Client: My target is a Tex-like protein N-terminal domain-containing protein from Streptomyces: MTTSIEGRIAEELGVRERQVKAAVDLLDGGSTVPFIARYRKEATEMLDDAQLRTLEERLRYLRELEDRRTAAGPEGPTRVRTTPVAQPAQPVREGESGKP

My starting antibody Fv is: VH: EVQLQESGPSLVKPSQTLSLTCSVTGDSITNDAWSWIRKFPGNKLEYMGYIAPDGGTLYHPSLKSRISITRDTSKNQYYLQLNSVTTEDTATYYCASQHTPVWGAGTTVTVSS VL: DIVLTQSPATLSVTPGDSVSLSCRASQSIDDRLHWYQQKSHESPRLLIKYASELVSGIPSRFSGSGSGTDFTLSINSVETEDFGMYFCQQRYSKLRTFGGGTKLEIK

The predicted pose of the binder on its target:
Amino acid sequence: MTTSIEGRIAEELGVRERQVKAAVDLLDGGSTVPFIARYRKEATEMLDDAQLRTLEERLRYLRELEDRRTAAGPEGPTRVRTTPVAQPAQPVREGESGKP
Amino acid sequence: EVQLQESGPSLVKPSQTLSLTCSVTGDSITNDAWSWIRKFPGNKLEYMGYIAPDGGTLYHPSLKSRISITRDTSKNQYYLQLNSVTTEDTATYYCASQHTPVWGAGTTVTVSS
Amino acid sequence: DIVLTQSPATLSVTPGDSVSLSCRASQSIDDRLHWYQQKSHESPRLLIKYASELVSGIPSRFSGSGSGTDFTLSINSVETEDFGMYFCQQRYSKLRTFGGGTKLEIK
């Protein structure tokens, strides 16, 4: 009875898992929530802006939980300050990541 | 239907810069993330990086010091620049969309003196 | 980095045989694995999305299974046009890495 992160988000949003998978692939490919909501509605089978925001927050949160479960070191609460704010990680500083 | 076509030199000398163009038809390049991928002799594929709809980039860590992916939205093209090439950069280079995905036909680049 | 290990490196079969190709991930990638076919002088062609979703237009003799770390591409009754290279690609991380490939060749 193992539910994938994408399956869990689909249940929480009341949408199909395929819609969540499509959105996650776009987010991981460098698309932002406003961009997906405006220009990629067909790809996500019409997920709206609010659903995509919730999806992004839950994805980050559930991935952080999965990382703590598999991490070797102590998972002190102060290590993770990347809150529900939708900001990409380290590539923003100097890397040429997919975020302007 | 989306189509991609690579263009550029087939031979580049070591220490020079490899420059390739991907021409996209059938969609605006602002509507997807666009990747460069290469296939080495021996059939190994390497994901080099992408340029996102907002113009941001992500690069393979091993290439980060010498790769640049850029675009010209008015020409509906995006570009690969790989500096300081060596014979180890000899490969077939592909451009590809991330969403669909659709791949170009590929262009073979040989790095040799 | 997520490493994908494909096995076997080469698989020699006769048309009509059924085969299975393996892809193992160095960490769980859920079902975020795609399968590609690349024939000589062609660009890669997507066969399977998300471990098991057959792409429209791909023959039903192709199928995929697995999740987590162990994934399989199956070809039921190999046809002559199926010979070529097969690659898995993980899409769990932003850096979309590929496996080393399996060459399917005629015995």

How does it sit?

Consultant: All structures and binding outcomes here are computed predictions, not measurements. Numbering is sequential along each chain; binder residues carry VH or VL, and the rest are the target's.

VL Arg32, VL Arg91 and VL Arg96 form salt bridges with Asp25, on a helix that also presents Lys21 and Asp28. VH Tyr50 lies against the following loop at Gly29 and Gly30, while VH Pro53 meets Phe35.

Client: Is this binder improved by VH alanine 52 to glutamate and VL arginine 32 to glutamine? The alanine rests on Gly30; the arginine pairs with Glu6, Asp25 and Asp28.

Consultant: It appears not; predicted binding worsens, and the starting design remains the parent. No reliable pose emerges, but adding an acid while removing a positive charge may suit this acidic site poorly.

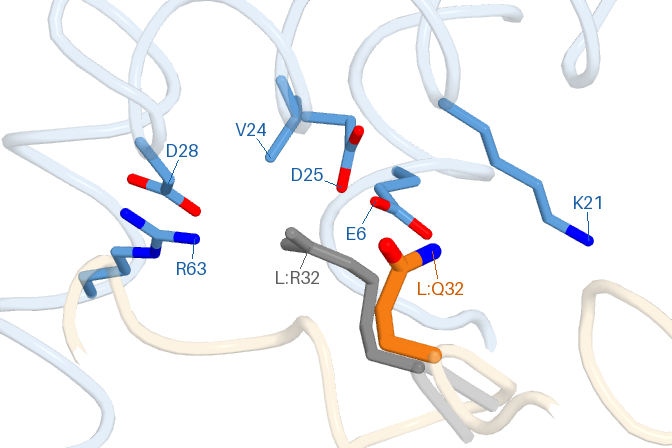
VL arginine 32 to glutamine is overlaid near Glu6, Asp25 and Asp28, with the old side chain gray, the new orange and target residues blue. Only one of the repeated predictions is pictured each time, with dashes for its possible hydrogen bonds; the discussion ignores those that don't recur across predictions.

Client: Hypothetically, would VH tyrosine 59 to isoleucine and VL tyrosine 92 to tryptophan make binding worse or better? The first has no lasting contact; the second grazes Asp28.

Consultant: Better, as modelled, so this becomes the parent. Neither replacement adds contacts. The pose shifts, however, and VH Tyr50 and VH Gln98 gain hydrogen bonds to the Gly30 and Gly29 backbones, which may explain the gain.

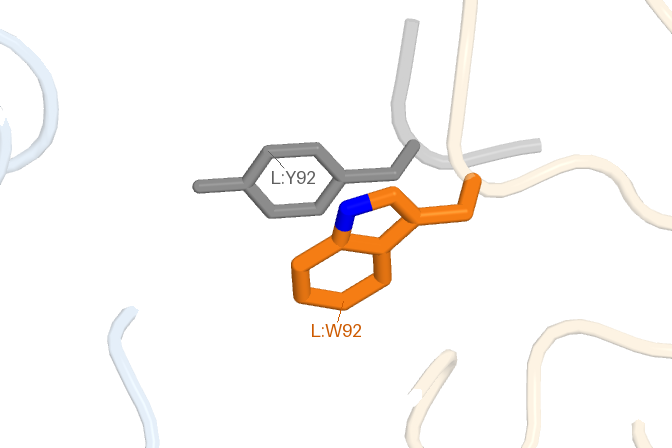
VL tyrosine 92 to tryptophan is shown, with no target residue close enough to draw.

Client: Is the variant with VH asparagine 31 to glycine and VH histidine 99 to glutamate stronger than the parent? The asparagine's backbone hydrogen-bonds to Arg40, and the histidine leans on that same residue.

Consultant: No, it is predicted to be far weaker, and is dropped. Its placement is uncertain; glycine might loosen the loop holding Arg40.

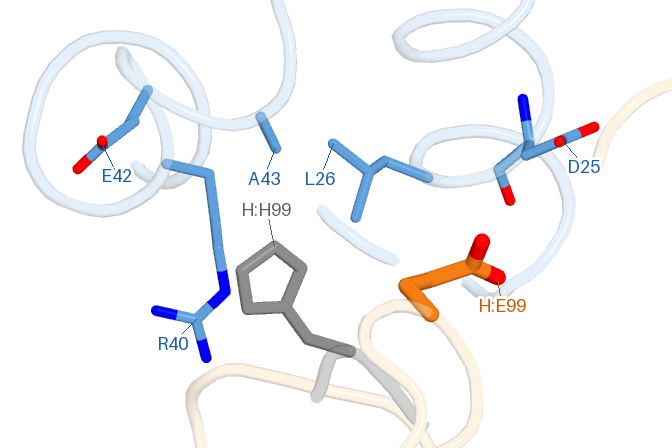
VH histidine 99 to glutamate is shown near Leu26, Arg40 and Glu42.

Client: Is the parent improved by VH alanine 52 to leucine, VL aspartate 30 to leucine and VL tyrosine 50 to aspartate? The originals respectively touch Gly30, sit near Glu6, and lie against Arg18 and Lys21.

Consultant: It appears not; computed binding worsens greatly, with no settled pose. Trading an aromatic surface for an acid near Asp25 could contribute.

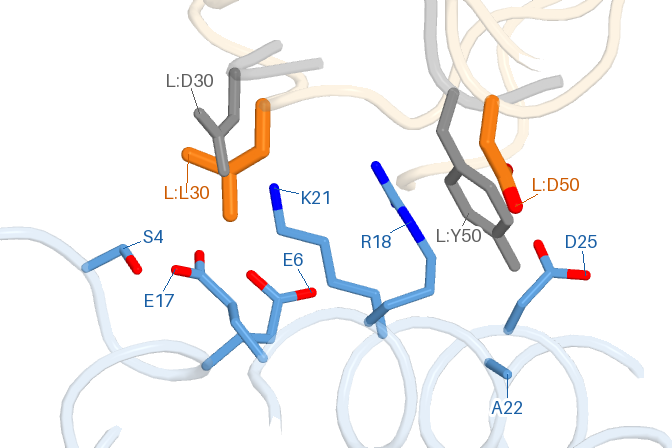
VL tyrosine 50 to aspartate and VL aspartate 30 to leucine are overlaid near Glu6, Lys21 and Asp25.

Client: Would VH tyrosine 50 to histidine, VL aspartate 31 to threonine and VL arginine 32 to histidine make binding worse or better? The tyrosine hydrogen-bonds to the Asp28 and Gly30 backbones, the aspartate pairs with Arg18 and Lys21, and the arginine with Glu6.

Consultant: Worse, by prediction, so the parent stays. The new contacts are unclear, but giving up those salt bridges is a plausible cost.

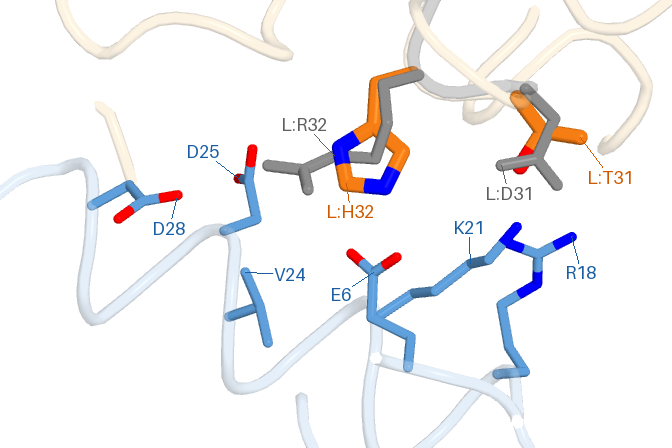
VL arginine 32 to histidine and VL aspartate 31 to threonine are overlaid near Glu6, Arg18 and Lys21.

Client: Is binding stronger with aspartate to glutamate at both VH 54 and VL 30? The former brushes Thr32; the latter sits near the similarly charged Glu6.

Consultant: No, it is expected to be weaker. Both changes preserve charge, and there is no dependable pose to explain the loss.

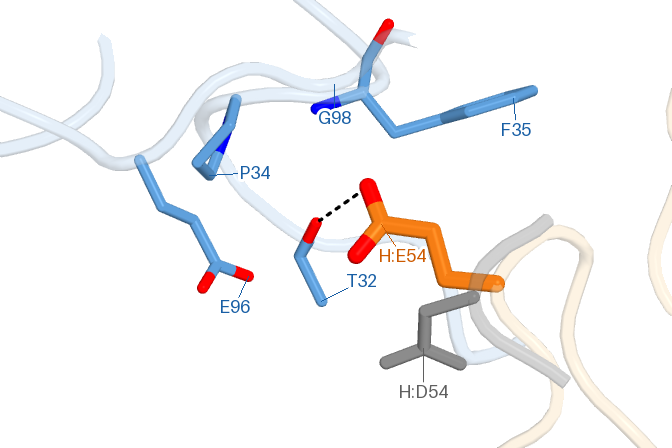
VH aspartate 54 to glutamate is shown near Thr32, Pro34 and Phe35.

Client: Is the parent improved by VH histidine 99 to glutamate, VL serine 28 to glycine and VL aspartate 30 to glutamate? The histidine meets Arg40, the serine has no regular partner, and the aspartate neighbors Glu6.

Consultant: It appears so in the prediction, and all three carry forward. In a shifted pose, VH Glu99 forms a salt bridge with Arg40 as VH Asp32 loses one. VL Glu30 lies against Ser4 and Ile5, hydrogen-bonding to the latter's backbone, while VL Gly28 stays free. Charge pairing and longer reach probably help, though both glutamates also appear in losing steps, so context matters.

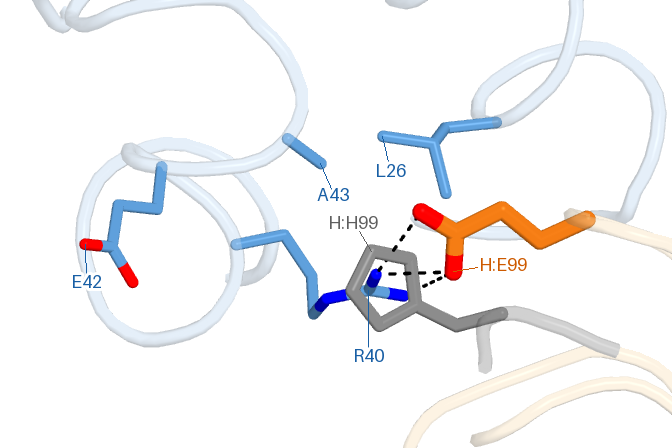
VH histidine 99 to glutamate is shown near Leu26, Arg40 and Ala43.

Client: Would VL aspartate 31 to lysine, VL arginine 32 to phenylalanine and VL arginine 96 to lysine make binding worse or better? The first pairs with Lys21, the second with Glu6 and Asp25, and the third skims Asp25 and Asp28.

Consultant: Far worse, as computed, with no trustworthy placement. Phenylalanine cannot make salt bridges, and VL Lys31 might repel Lys21.

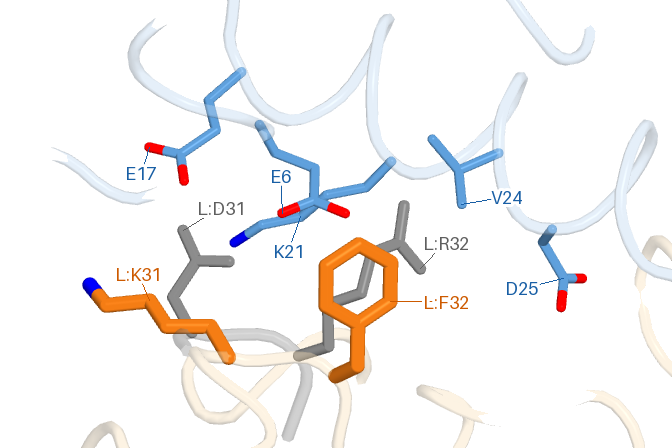
VL arginine 32 to phenylalanine and VL aspartate 31 to lysine are shown near Glu6, Lys21 and Asp25.

Client: Is the variant with VH glutamate 99 to glutamine and VL tyrosine 50 to glutamine stronger? The glutamate pairs with Arg40; the tyrosine rests on Lys21 and hydrogen-bonds to Asp25.

Consultant: No, its modelled binding is far weaker. The binder shifts, with VH Gln99 against Leu26 and VL Gln50 only grazing Asp25. Losing both grips together probably hurts.

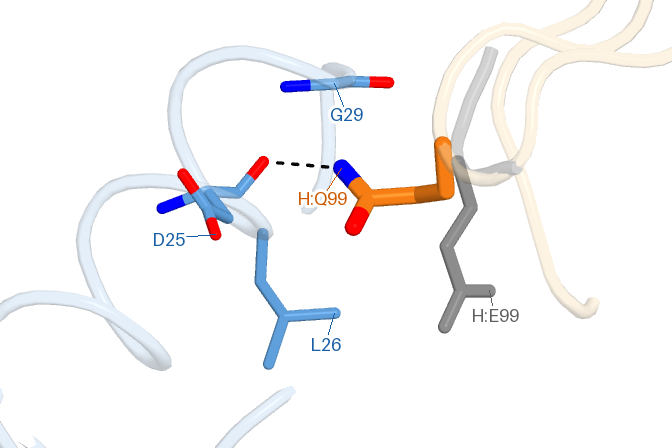
VH glutamate 99 to glutamine is overlaid near Asp25, Leu26 and Gly29.

Client: Is the parent improved by VL arginine 32 to glutamine and VL tyrosine 50 to arginine? The existing arginine bridges Glu6 and Asp25; the tyrosine meets Lys21 and Asp25.

Consultant: It appears so; predicted binding improves, and both are kept. The pose adjusts, and VL Arg50 takes over both salt bridges and hydrogen-bonds to the Lys21 backbone, while VL Gln32 makes only glancing contacts. That handover may explain why the glutamine is tolerated here.

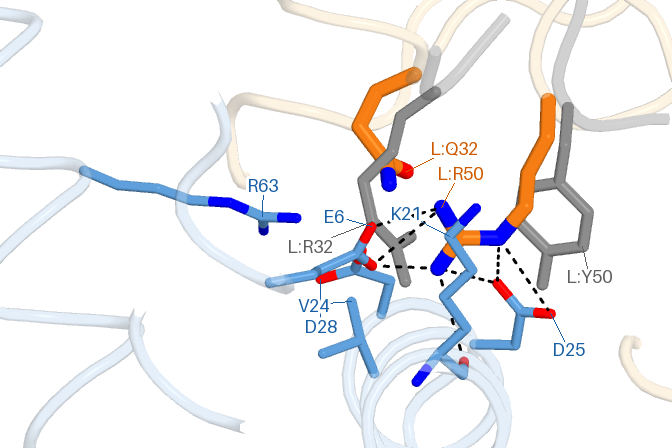
VL tyrosine 50 to arginine and VL arginine 32 to glutamine are overlaid near Glu6, Lys21 and Asp25.

Client: Would VH asparagine 31 to glutamate, VL glutamate 30 to tryptophan and VL tryptophan 92 to tyrosine make binding worse or better? The asparagine holds Arg40, and the glutamate Ser4 and Ile5. The tryptophan now nestles against Ile5, Arg63 and Glu66 and hydrogen-bonds to Asp67.

Consultant: Far worse, by prediction. No clear pose results, but both VL changes may disrupt the fit around Ile5.

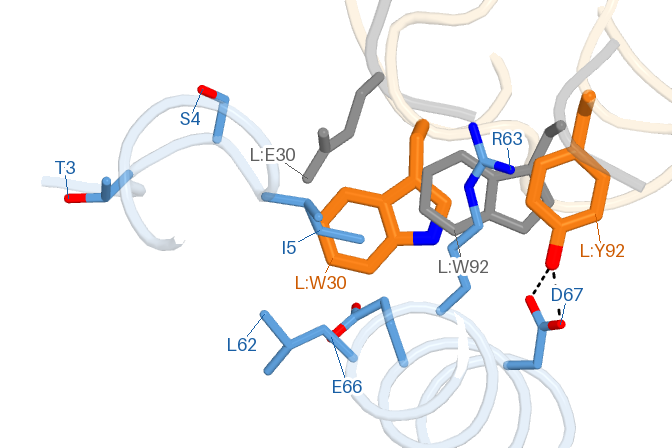
VL glutamate 30 to tryptophan and VL tryptophan 92 to tyrosine are shown near Ile5, Arg63 and Asp67.

Client: Is the variant with VH alanine 52 to serine, VH glutamine 98 to asparagine and VL glutamine 32 to arginine stronger? The originals respectively brush Gly30, rest on Gly29, and skim Glu6, Val24, Asp28 and Arg63.

Consultant: Yes, it is predicted to be stronger, and becomes the parent. The pose shifts, and both VH positions keep their contacts. VL Arg32 pairs with Asp25 and Asp28 despite nearby Arg63. Two arginines on this acidic patch plausibly help, though no change is isolated.

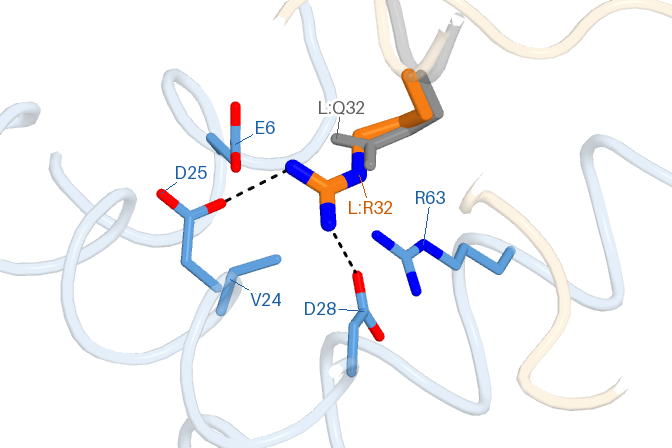
VL glutamine 32 to arginine is overlaid near Asp25, Asp28 and Arg63.

Client: Is this binder improved by VH glutamate 99 to glycine, VL arginine 91 to lysine and VL lysine 94 to proline? The glutamate engages Leu26 and Arg40; the others lightly touch Asp28 and its neighbors.

Consultant: It appears not; computed binding falls sharply. The binder moves, VH Gly99 and VL Pro94 lose steady contact, and VL Lys91 merely brushes Asp28 and Arg63. The missing Arg40 salt bridge is again a suspect.

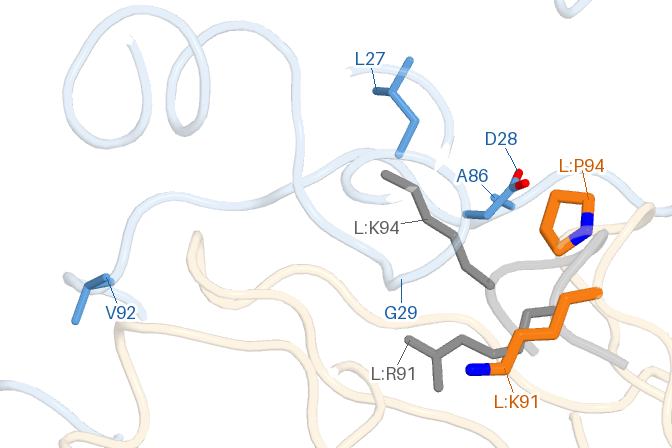
VL lysine 94 to proline and VL arginine 91 to lysine are shown near Leu27, Asp28 and Gly29.

Client: Would VH tyrosine 50 to glutamine, VL arginine 91 to tyrosine and VL lysine 94 to aspartate make binding worse or better? The tyrosine covers Gly30, and both basic residues graze Asp28.

Consultant: Far worse, as modelled, with no convincing placement. Making the surface facing Asp28 more negative may be unfavorable.

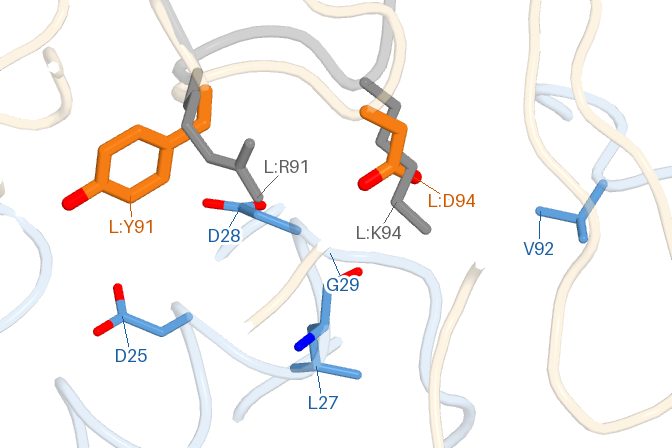
VL lysine 94 to aspartate and VL arginine 91 to tyrosine are overlaid near Asp25, Leu27 and Asp28.

Client: Is binding stronger with VH tyrosine 50 to serine, VH glycine 55 to proline and VL tryptophan 92 to phenylalanine? The tyrosine meets Gly30, the glycine shares a backbone hydrogen bond with Gly95, and the tryptophan contacts Ile5, Arg63, Glu66 and Asp67.

Consultant: No, it is expected to be far weaker. In the altered pose, both VH positions disengage and VL Phe92 retains only Arg63. Smaller side chains and lost hydrogen bonds probably share the blame.

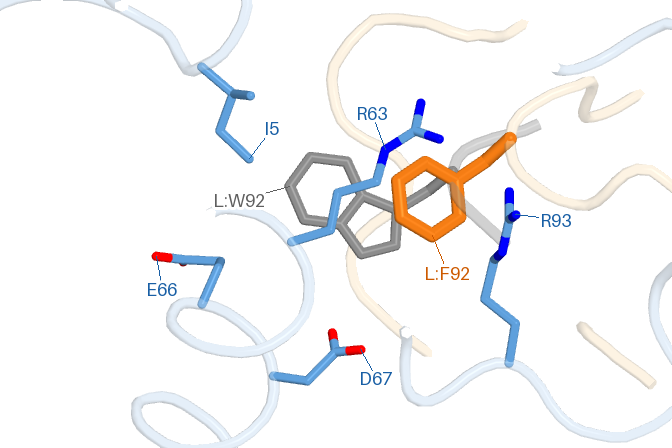
VL tryptophan 92 to phenylalanine is shown near Ile5, Arg63 and Asp67.

Client: Is the parent improved by VL glutamine 27 to lysine and VL glutamate 30 to tryptophan? The glutamine hydrogen-bonds to Asp67 and touches Thr70; the glutamate holds Ser4 and Ile5.

Consultant: It appears not; predicted binding worsens greatly. After a shift, VL Lys27 pairs with Asp67 but leaves Thr70. VL Trp30 still touches Ser4 and Ile5 but lacks the backbone hydrogen bond. Those losses may outweigh the new salt bridge.

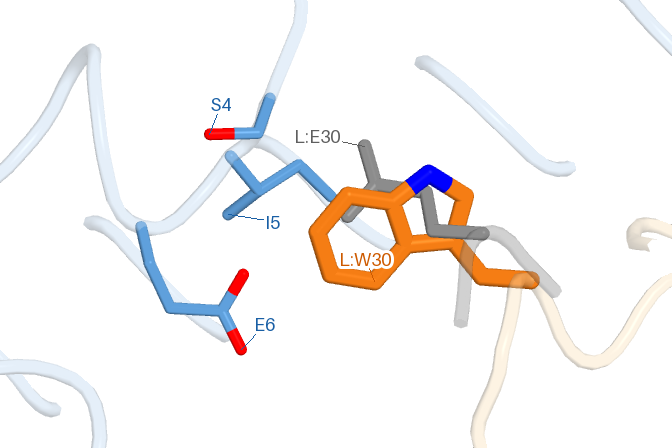
VL glutamate 30 to tryptophan is shown near Ser4, Ile5 and Glu6.

Client: Which design comes out best?

Consultant: The parent from step twelve, with a confidently modelled interface and far better predicted binding than the start: VH: EVQLQESGPSLVKPSQTLSLTCSVTGDSITNDAWSWIRKFPGNKLEYMGYISPDGGTLIHPSLKSRISITRDTSKNQYYLQLNSVTTEDTATYYCASNETPVWGAGTTVTVSS VL: DIVLTQSPATLSVTPGDSVSLSCRASQGIEDRLHWYQQKSHESPRLLIKRASELVSGIPSRFSGSGSGTDFTLSINSVETEDFGMYFCQQRWSKLRTFGGGTKLEIK

It carries Ser52, Ile59, Asn98 and Glu99 in VH, and Gly28, Glu30, Arg50 and Trp92 in VL.

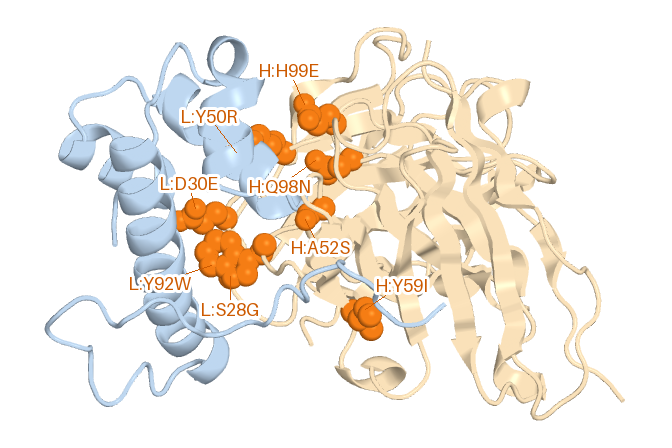
The whole complex shows the target pale blue, the binder pale orange and side chains differing from the start as orange spheres.

Client: What does this target want from a binder?

Consultant: The predictions favor arginines at VL 32 and VL 50 for the patch of Glu6, Asp25 and Asp28, and glutamate at VH 99 for Arg40. They also favor side chains that both pack and hydrogen-bond: VL Glu30 at Ile5, and VL Trp92 and VL Gln27 along the Asp67 helix. VH Tyr50 covers Gly30, and VH Asn31 helps hold Arg40.

They disfavor smaller rings at VL 92, tryptophan at VL 30, replacing VH Tyr50, neutralizing VH Glu99, and adding acids opposite Asp25 or Asp28. Every step combines changes, so these preferences at single positions remain inferences.